Student: The target is an Smr domain protein from Bacillota.

Target sequence: MNRKGGMTMIRYVTAQQVEIDIHEMKREQAKKYLERFLSSANGNVREVTVIHGFSGGTVLRDMVQKGLKHHRIKAKLRSFNPGITILELN

Starting antibody Fv: VH: QVQLVQSGAEVKKPGASVKVSCKASGYTYKYASINWMRQAPGQGLEWMGWIALDSGLTTYADKFQGRVTFTLDTSISTAYMELSRLRSDDTAVYYCARGPPGILRASLHYWGQGTLVTVSS VL: DVVMTQSPLSLPVTLGQPASISCRSSQSFDEDDDYTNLHWYLQKPGQSPQLLIYLVSRRASGVPDRFSGSGSGTDFTLKISRVEAEDVGVYYCMQLQNYRATFGQGTKLEIK

Predicted structure:
Amino acid sequence: MNRKGGMTMIRYVTAQQVEIDIHEMKREQAKKYLERFLSSANGNVREVTVIHGFSGGTVLRDMVQKGLKHHRIKAKLRSFNPGITILELN
Amino acid sequence: QVQLVQSGAEVKKPGASVKVSCKASGYTYKYASINWMRQAPGQGLEWMGWIALDSGLTTYADKFQGRVTFTLDTSISTAYMELSRLRSDDTAVYYCARGPPGILRASLHYWGQGTLVTVSS
Amino acid sequence: DVVMTQSPLSLPVTLGQPASISCRSSQSFDEDDDYTNLHWYLQKPGQSPQLLIYLVSRRASGVPDRFSGSGSGTDFTLKISRVEAEDVGVYYCMQLQNYRATFGQGTKLEIK
């Protein structure tokens, strides 16, 4: 179900740069969603910005930064914004 | 193509407050954070903290905790830094800066021009 | 807060000669981070700082290849293979750990 104003989960900023908003999802749902995206993502996709939030708890952030594993993930980058994590892809 | 334009120089007395603005033009990356730094005359750069553009979440360097407040007015793409209970050693040029989206990571690529705040009696 | 210590603080260099600036962190970067958020900035006289090197070794757009960065753990180095007149200014390292940043004290590079 596509919900306007806040439930657009994937946005292609460019062919190589994708934003994925998981901040309202449950941990296991979000993990599976990200794994599925990474498995099917076009080879041109080089960066994924995961919007996981921070103020409502760190469960999603910890899953993305520490728990999420996938062969497409080359590296994970933290920024000045604790509500996001950047995934660099092979 | 991103430009950060800061408010003009200010002269303040000890005990007063100052509020410096930082207006972004060009495309704004909503998941960036605006960082604030200062530089006293003849001294090095000092990080004061940041405000996240998407959430308004703030972090302040320990030295400034309790005296500095960062705010946003997203309707005009402007961040603010307010420093209270000013002392003469708060005399400095104050800078805002942020990083670009995506591939350039968590660097401070875009800097404002600086705002001189002079605190003297 | 993490303390960043630069050496030297004053660096007079003859044109065309190499220069090297050291930056040491009081706290080693987290092993779980795939990238090291260690960045270098140049502040030319009368200007705002500008990014030179990000993530230890990556040159920002437009930065000549005579600039290079290296290091790991707590010890980081910025090198200029051949100093030019336009390289004059103050060089700062900056770290980001736990979403908090600190700058080194700065190294003033001058042509002697």

Tutor: All structures and binding changes here are computed predictions, not measurements.

Student: The first candidate mutates H:Tyr31 to Phe (H: and L: mark the binder's heavy and light chains, each numbered sequentially; target residues have no prefix). The tyrosine lies against Glu19, Ile51 and Ile84, and its backbone hydrogen-bonds to Asn81. Should this mutation be avoided?

Tutor: Not necessarily; it's predicted to be neutral. Phenylalanine keeps those contacts, so the hydroxyl looks dispensable. The starting design remains the running best.

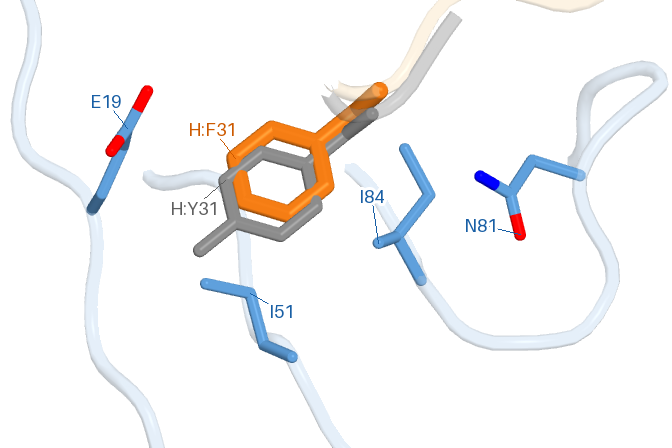
H:Tyr31 to Phe beside Glu19, Ile51, Asn81 and Ile84, with the old side chain gray, the new one orange and target residues blue. Throughout, dashed lines are the polar contacts of just the one model drawn; the text follows the consensus of the predictions, so the two can differ.

Student: Next come H:Tyr31 to Ala and H:Gly102 to Arg, where the glycine grazes Gln17, Glu47 and Ile86. Is binding better, or not?

Tutor: It's predicted to be worse, and no reliable pose emerges. Losing the ring or crowding the glycine's spot could be responsible.

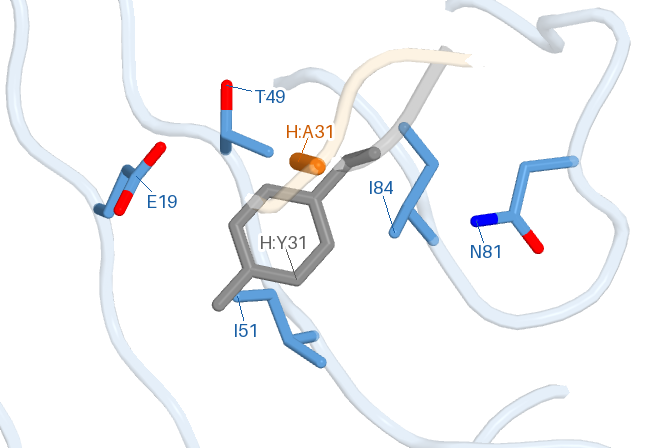
H:Tyr31 to Ala near Glu19, Ile51 and Ile84.

Student: H:Leu108 rests on Phe80. Does H:Leu108 to Phe reduce the binder's hold?

Tutor: No, the modelled hold is about the same. The ring also meets Phe80, so either hydrophobic side chain seems to serve. Leucine stays.

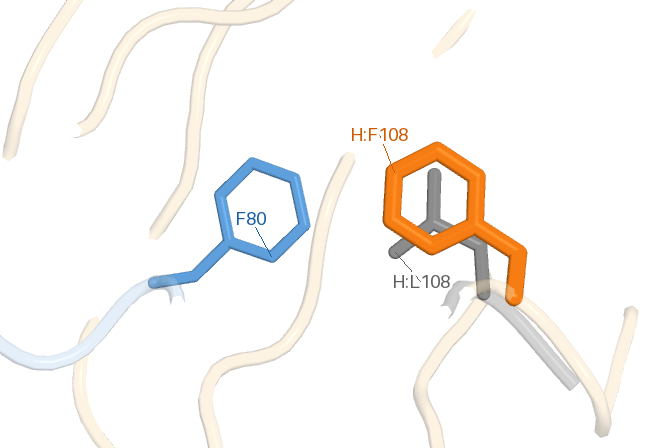
H:Leu108 to Phe beside Phe80.

Student: H:Asn35 touches Phe80, while H:Trp50 covers Phe80 and Pro82. Would H:Asn35 to Trp with H:Trp50 to Ile make a stronger or weaker candidate?

Tutor: Weaker, by prediction. There is no trustworthy pose to inspect, but redistributing bulk may spoil the pocket around Phe80.

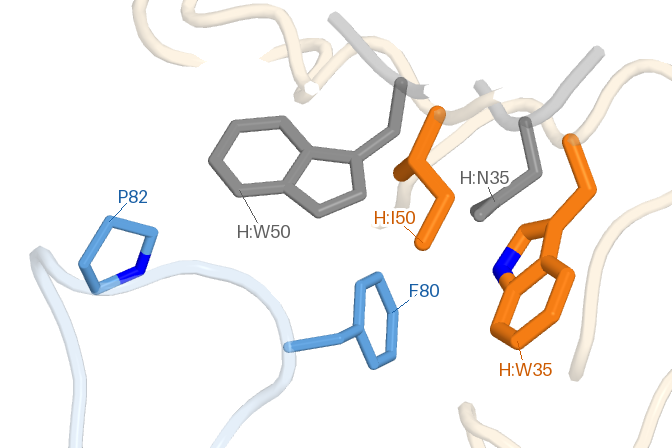
H:Asn35 to Trp and H:Trp50 to Ile around Phe80 and Pro82.

Student: H:Ile103 hydrogen-bonds to Glu47 through its backbone. Should H:Ile103 to Leu be avoided?

Tutor: No, it boosts predicted binding and becomes the running best. Leucine settles against Glu88 in place of that bond; perhaps branching farther from the backbone fits this surface better.

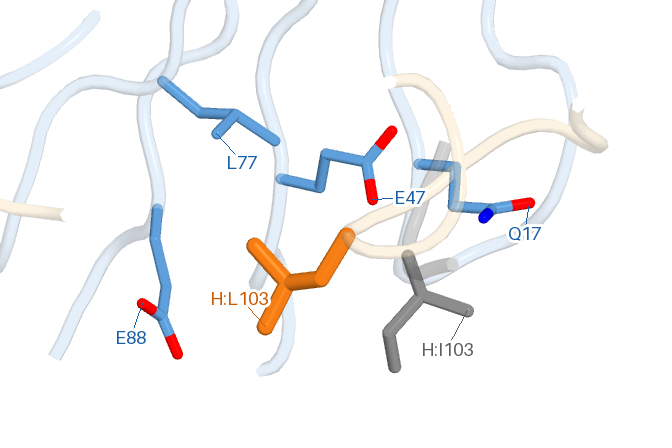
H:Ile103 to Leu near Glu47, Leu77 and Glu88.

Student: H:Gly102 now skims Glu47 and Leu77. H:Arg105 forms a salt bridge with Glu47, hydrogen-bonds to Thr49 and touches Ser79, Ile84 and Ile86. Is binding better after H:Gly102 to His with H:Arg105 to Trp?

Tutor: No, it's computed to be worse. Histidine hydrogen-bonds to Gln17, but tryptophan only brushes Ser79. Abandoning the isoleucines may be the cost, though either mutation could contribute.

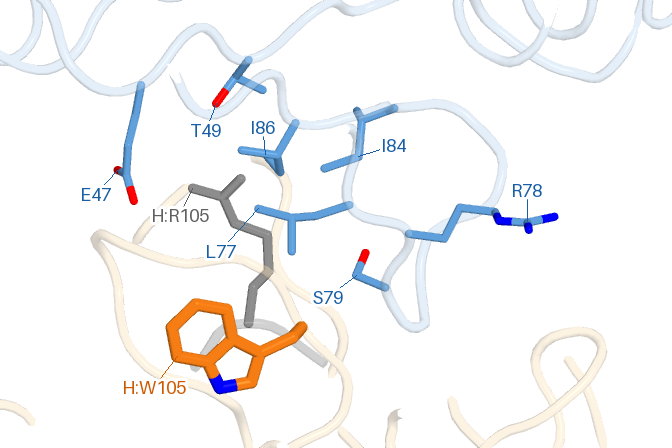
H:Arg105 to Trp near Glu47, Ser79, Ile84 and Ile86.

Student: Does replacing that same salt-bridging residue alone, H:Arg105 to Leu, loosen the hold?

Tutor: No, the predicted hold becomes firmer, making this the running best. Leucine gives up the bonds to Glu47 and Thr49 but still meets Ser79 and Ile86. This partly hydrophobic patch probably suits a compact nonpolar group better than a charge that must shed water.

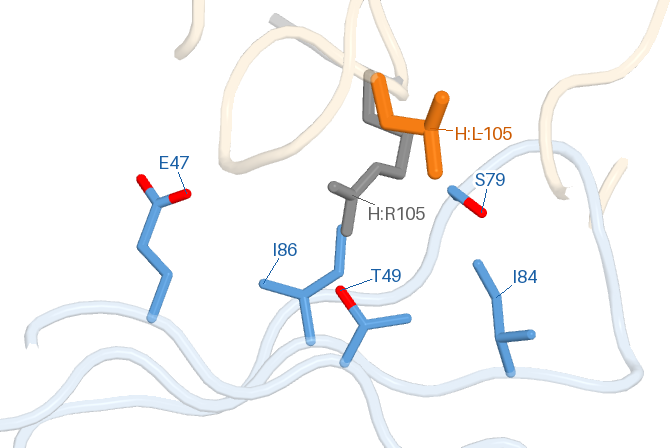
H:Arg105 to Leu near Glu47, Thr49, Ser79 and Ile86.

Student: L:Asp30 only just reaches Arg78. Would L:Asp30 to Glu be stronger or weaker?

Tutor: Neither; it seems equivalent in the predictions. Glutamate finds no lasting contact, suggesting a peripheral position, and aspartate stays.

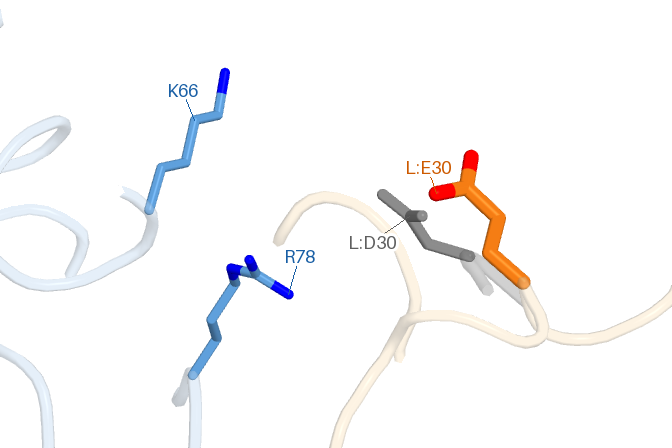
L:Asp30 to Glu, shown with Lys66 and Arg78.

Student: H:Ser33 sits against Phe80, which H:Ser107 grazes. Should H:Ser33 to Thr with H:Ser107 to Val be avoided?

Tutor: No, the pair improves computed binding, and both join the running best. Threonine reaches Asn81 as well as Phe80, while valine's contact remains faint. Elsewhere, H:Tyr29 engages Glu19. Slightly fuller side chains may tighten the fit, but neither earns the credit alone.

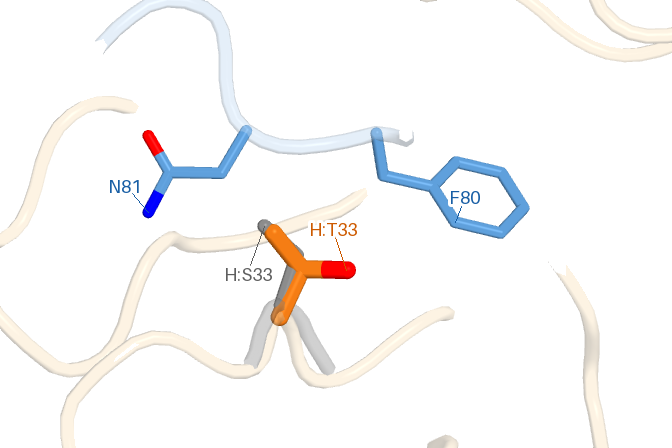
H:Ser33 to Thr beside Phe80 and Asn81.

Student: H:Leu105 now leans on Ile86, and L:Leu96 on Ser79 and Phe80. Is binding better after H:Leu105 to Phe with L:Leu96 to Val, or not?

Tutor: It's expected to be worse. Phenylalanine spreads over Ser79, Asn81, Ile84 and Ile86, while valine keeps Phe80 but loses Ser79. The ring may crowd its patch, or the shorter valine may leave a gap.

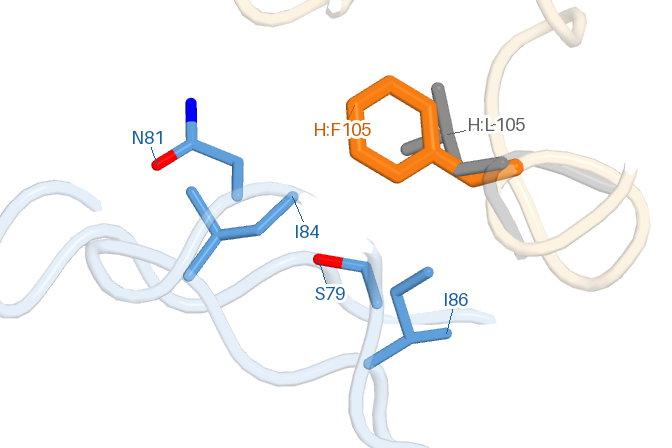
H:Leu105 to Phe among Ser79, Asn81, Ile84 and Ile86.

Student: H:Tyr29 lies against Glu19 and hydrogen-bonds to it. Does H:Tyr29 to Ser reduce the hold?

Tutor: No, the modelled hold is firmer, and this becomes the running best. Serine keeps the hydrogen bond, while H:Tyr27 now bonds to Arg11 and touches Val13. The smaller residue may let the loop settle closer, although L:Tyr99 loses contact with Gln65 and Arg78.

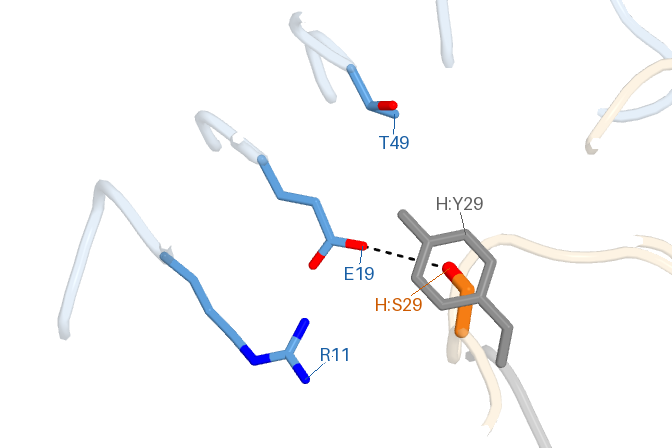
H:Tyr29 to Ser near Arg11 and Glu19.

Student: H:Pro100 has no stable target contact; H:Pro101 touches Val13, and its backbone hydrogen-bonds to Gln17. Would H:Pro100 to Ala with H:Pro101 to Ser be stronger or weaker?

Tutor: Stronger, the predictions suggest, so both carry forward. Alanine remains off the target, and serine hydrogen-bonds to Gln17 without touching Val13. Those contacts hardly explain the gain; removing two rigid prolines might relax the loop.

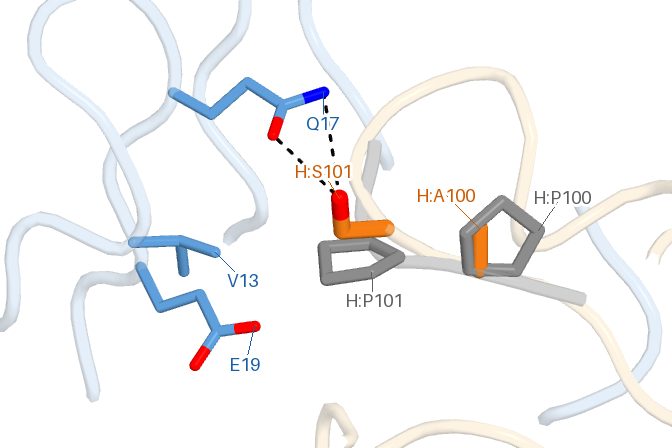
H:Pro100 to Ala and H:Pro101 to Ser, shown with Val13 and Gln17.

Student: H:Asn35 still touches Phe80. H:Leu103 now contacts Glu47, Leu77 and Glu88, with its backbone bonded to Glu47. Should H:Asn35 to Ser with H:Leu103 to Asn be avoided?

Tutor: Yes, predicted binding drops sharply. Serine scarcely reaches Phe80. The new asparagine adds hydrogen bonds to Glu47 and Glu88, but these may not repay the loss of leucine's nonpolar surface. A looser Phe80 pocket could equally be responsible.

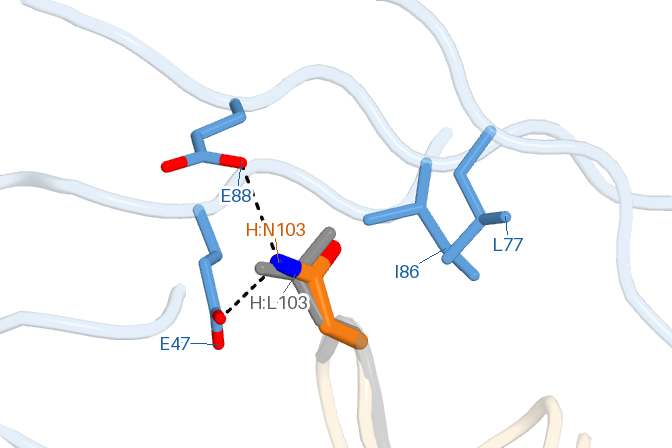
H:Leu103 to Asn near Glu47, Leu77 and Glu88.

Student: With H:Leu105 resting on Ile86, is binding better after H:Leu105 to Val?

Tutor: No, it's computed to be far worse. Valine touches both Ile84 and Ile86, but H:Leu103 loses Glu47 and L:Leu55 loses Leu77. A shorter side chain branching next to the backbone may displace the loop and disturb its neighbours.

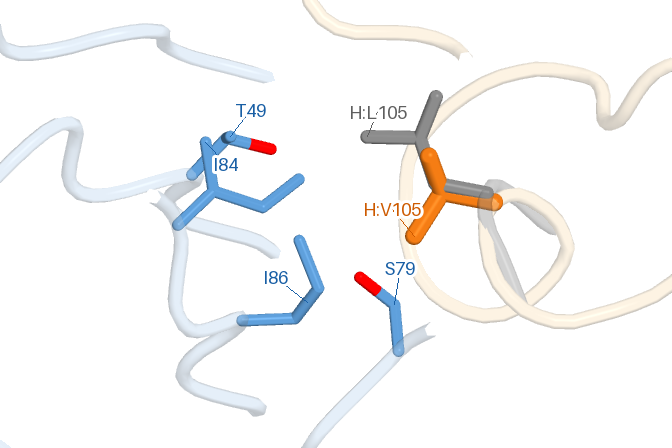
H:Leu105 to Val beside Ile84 and Ile86.

Student: H:Ser101 hydrogen-bonds to Gln17. L:Tyr35 lies across Ala75, Leu77 and Glu88, hydrogen-bonding to the last. Does H:Ser101 to Phe with L:Tyr35 to Phe weaken the hold?

Tutor: No, the predicted hold is essentially unaffected. Both hydrogen bonds disappear, but H:Phe101 meets Val13 and L:Phe35 adds Lys76, so packing may compensate. The running best stands.

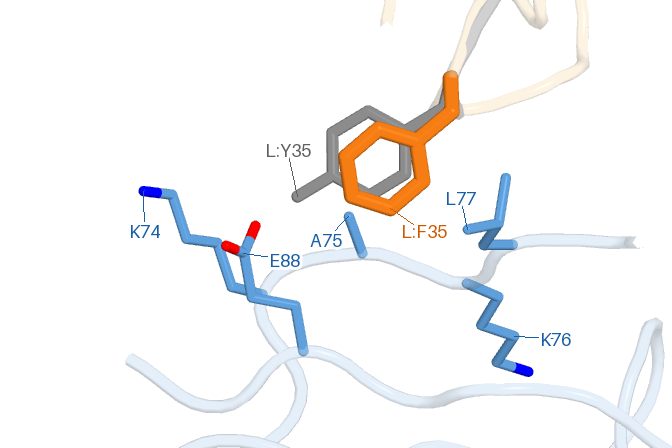
L:Tyr35 to Phe near Ala75, Lys76, Leu77 and Glu88.

Student: H:Ser29 hydrogen-bonds to Glu19. Would H:Ser29 to Glu make a stronger or weaker candidate?

Tutor: Weaker, as modelled. The bond gives way to two nearby negative charges, which probably repel, and H:Leu103 also loses Glu47. Serine stays.

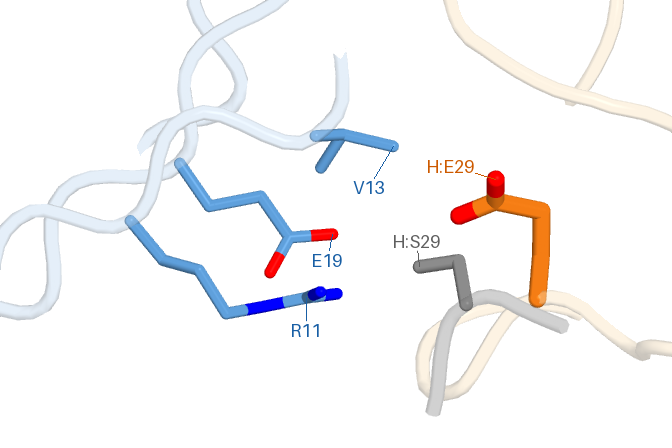
H:Ser29 to Glu near Arg11, Val13 and Glu19.

Student: H:Asp54 hydrogen-bonds to Asn81, and H:Val107 brushes Phe80. Should H:Asp54 to Asn with H:Val107 to Thr be avoided?

Tutor: Not necessarily; the prediction is neutral. Both similarly shaped replacements keep those contacts, suggesting the bond to Asn81 needs no charge. Neither is carried forward.

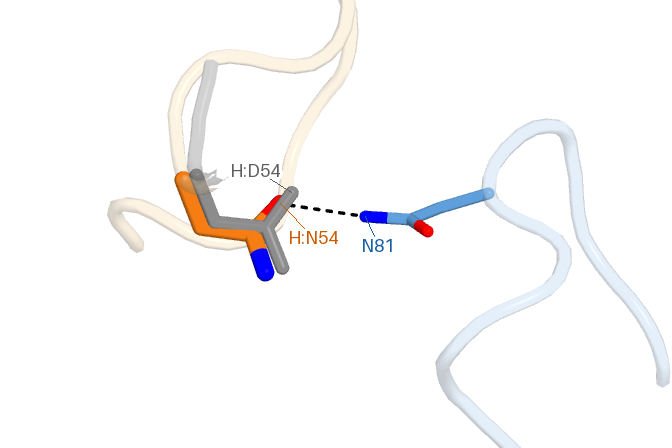
H:Asp54 to Asn beside Asn81.

Student: Which candidate is best overall?

Tutor: The one combining H:Tyr29 to Ser, H:Ser33 to Thr, H:Pro100 to Ala, H:Pro101 to Ser, H:Ile103 to Leu, H:Arg105 to Leu and H:Ser107 to Val. It is predicted to bind far better than the start, with a confidently modelled interface.

Its sequence: VH: QVQLVQSGAEVKKPGASVKVSCKASGYTSKYATINWMRQAPGQGLEWMGWIALDSGLTTYADKFQGRVTFTLDTSISTAYMELSRLRSDDTAVYYCARGASGLLLAVLHYWGQGTLVTVSS VL: DVVMTQSPLSLPVTLGQPASISCRSSQSFDEDDDYTNLHWYLQKPGQSPQLLIYLVSRRASGVPDRFSGSGSGTDFTLKISRVEAEDVGVYYCMQLQNYRATFGQGTKLEIK

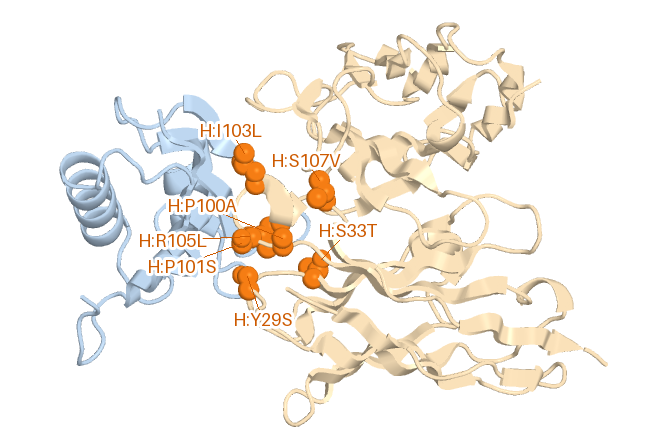
The whole final complex, with the target pale blue, the binder pale orange and side chains that differ from the start as orange spheres.

Student: So what does this target want from a binder?

Tutor: The predictions favor a snug pocket around Phe80, lined by H:Thr33, H:Asn35, H:Trp50, H:Leu108, L:Leu96 and L:Tyr99. Along the target's strands, they favor leucine at H:103 against Leu77 and Glu88, leucine at H:105 on Ile86, and an aromatic ring at H:31 over Ile51 and Ile84. They also prefer a small, uncharged hydrogen-bonding residue at H:29 facing Glu19, and H:100 and H:101 without the proline pair. The salt bridge from L:Asp33 to Arg78 appears in both starting and final designs, though no candidate tests it.

They argue against a negative charge beside Glu19 and against valine or arginine at H:105. Less certainly, because those mutations come in pairs, they disfavor reshaping the Phe80 pocket at H:35 and H:50, a polar residue at H:103 and large rings at H:105. Overall, a side chain's fit appears to matter more than extra polar bonds.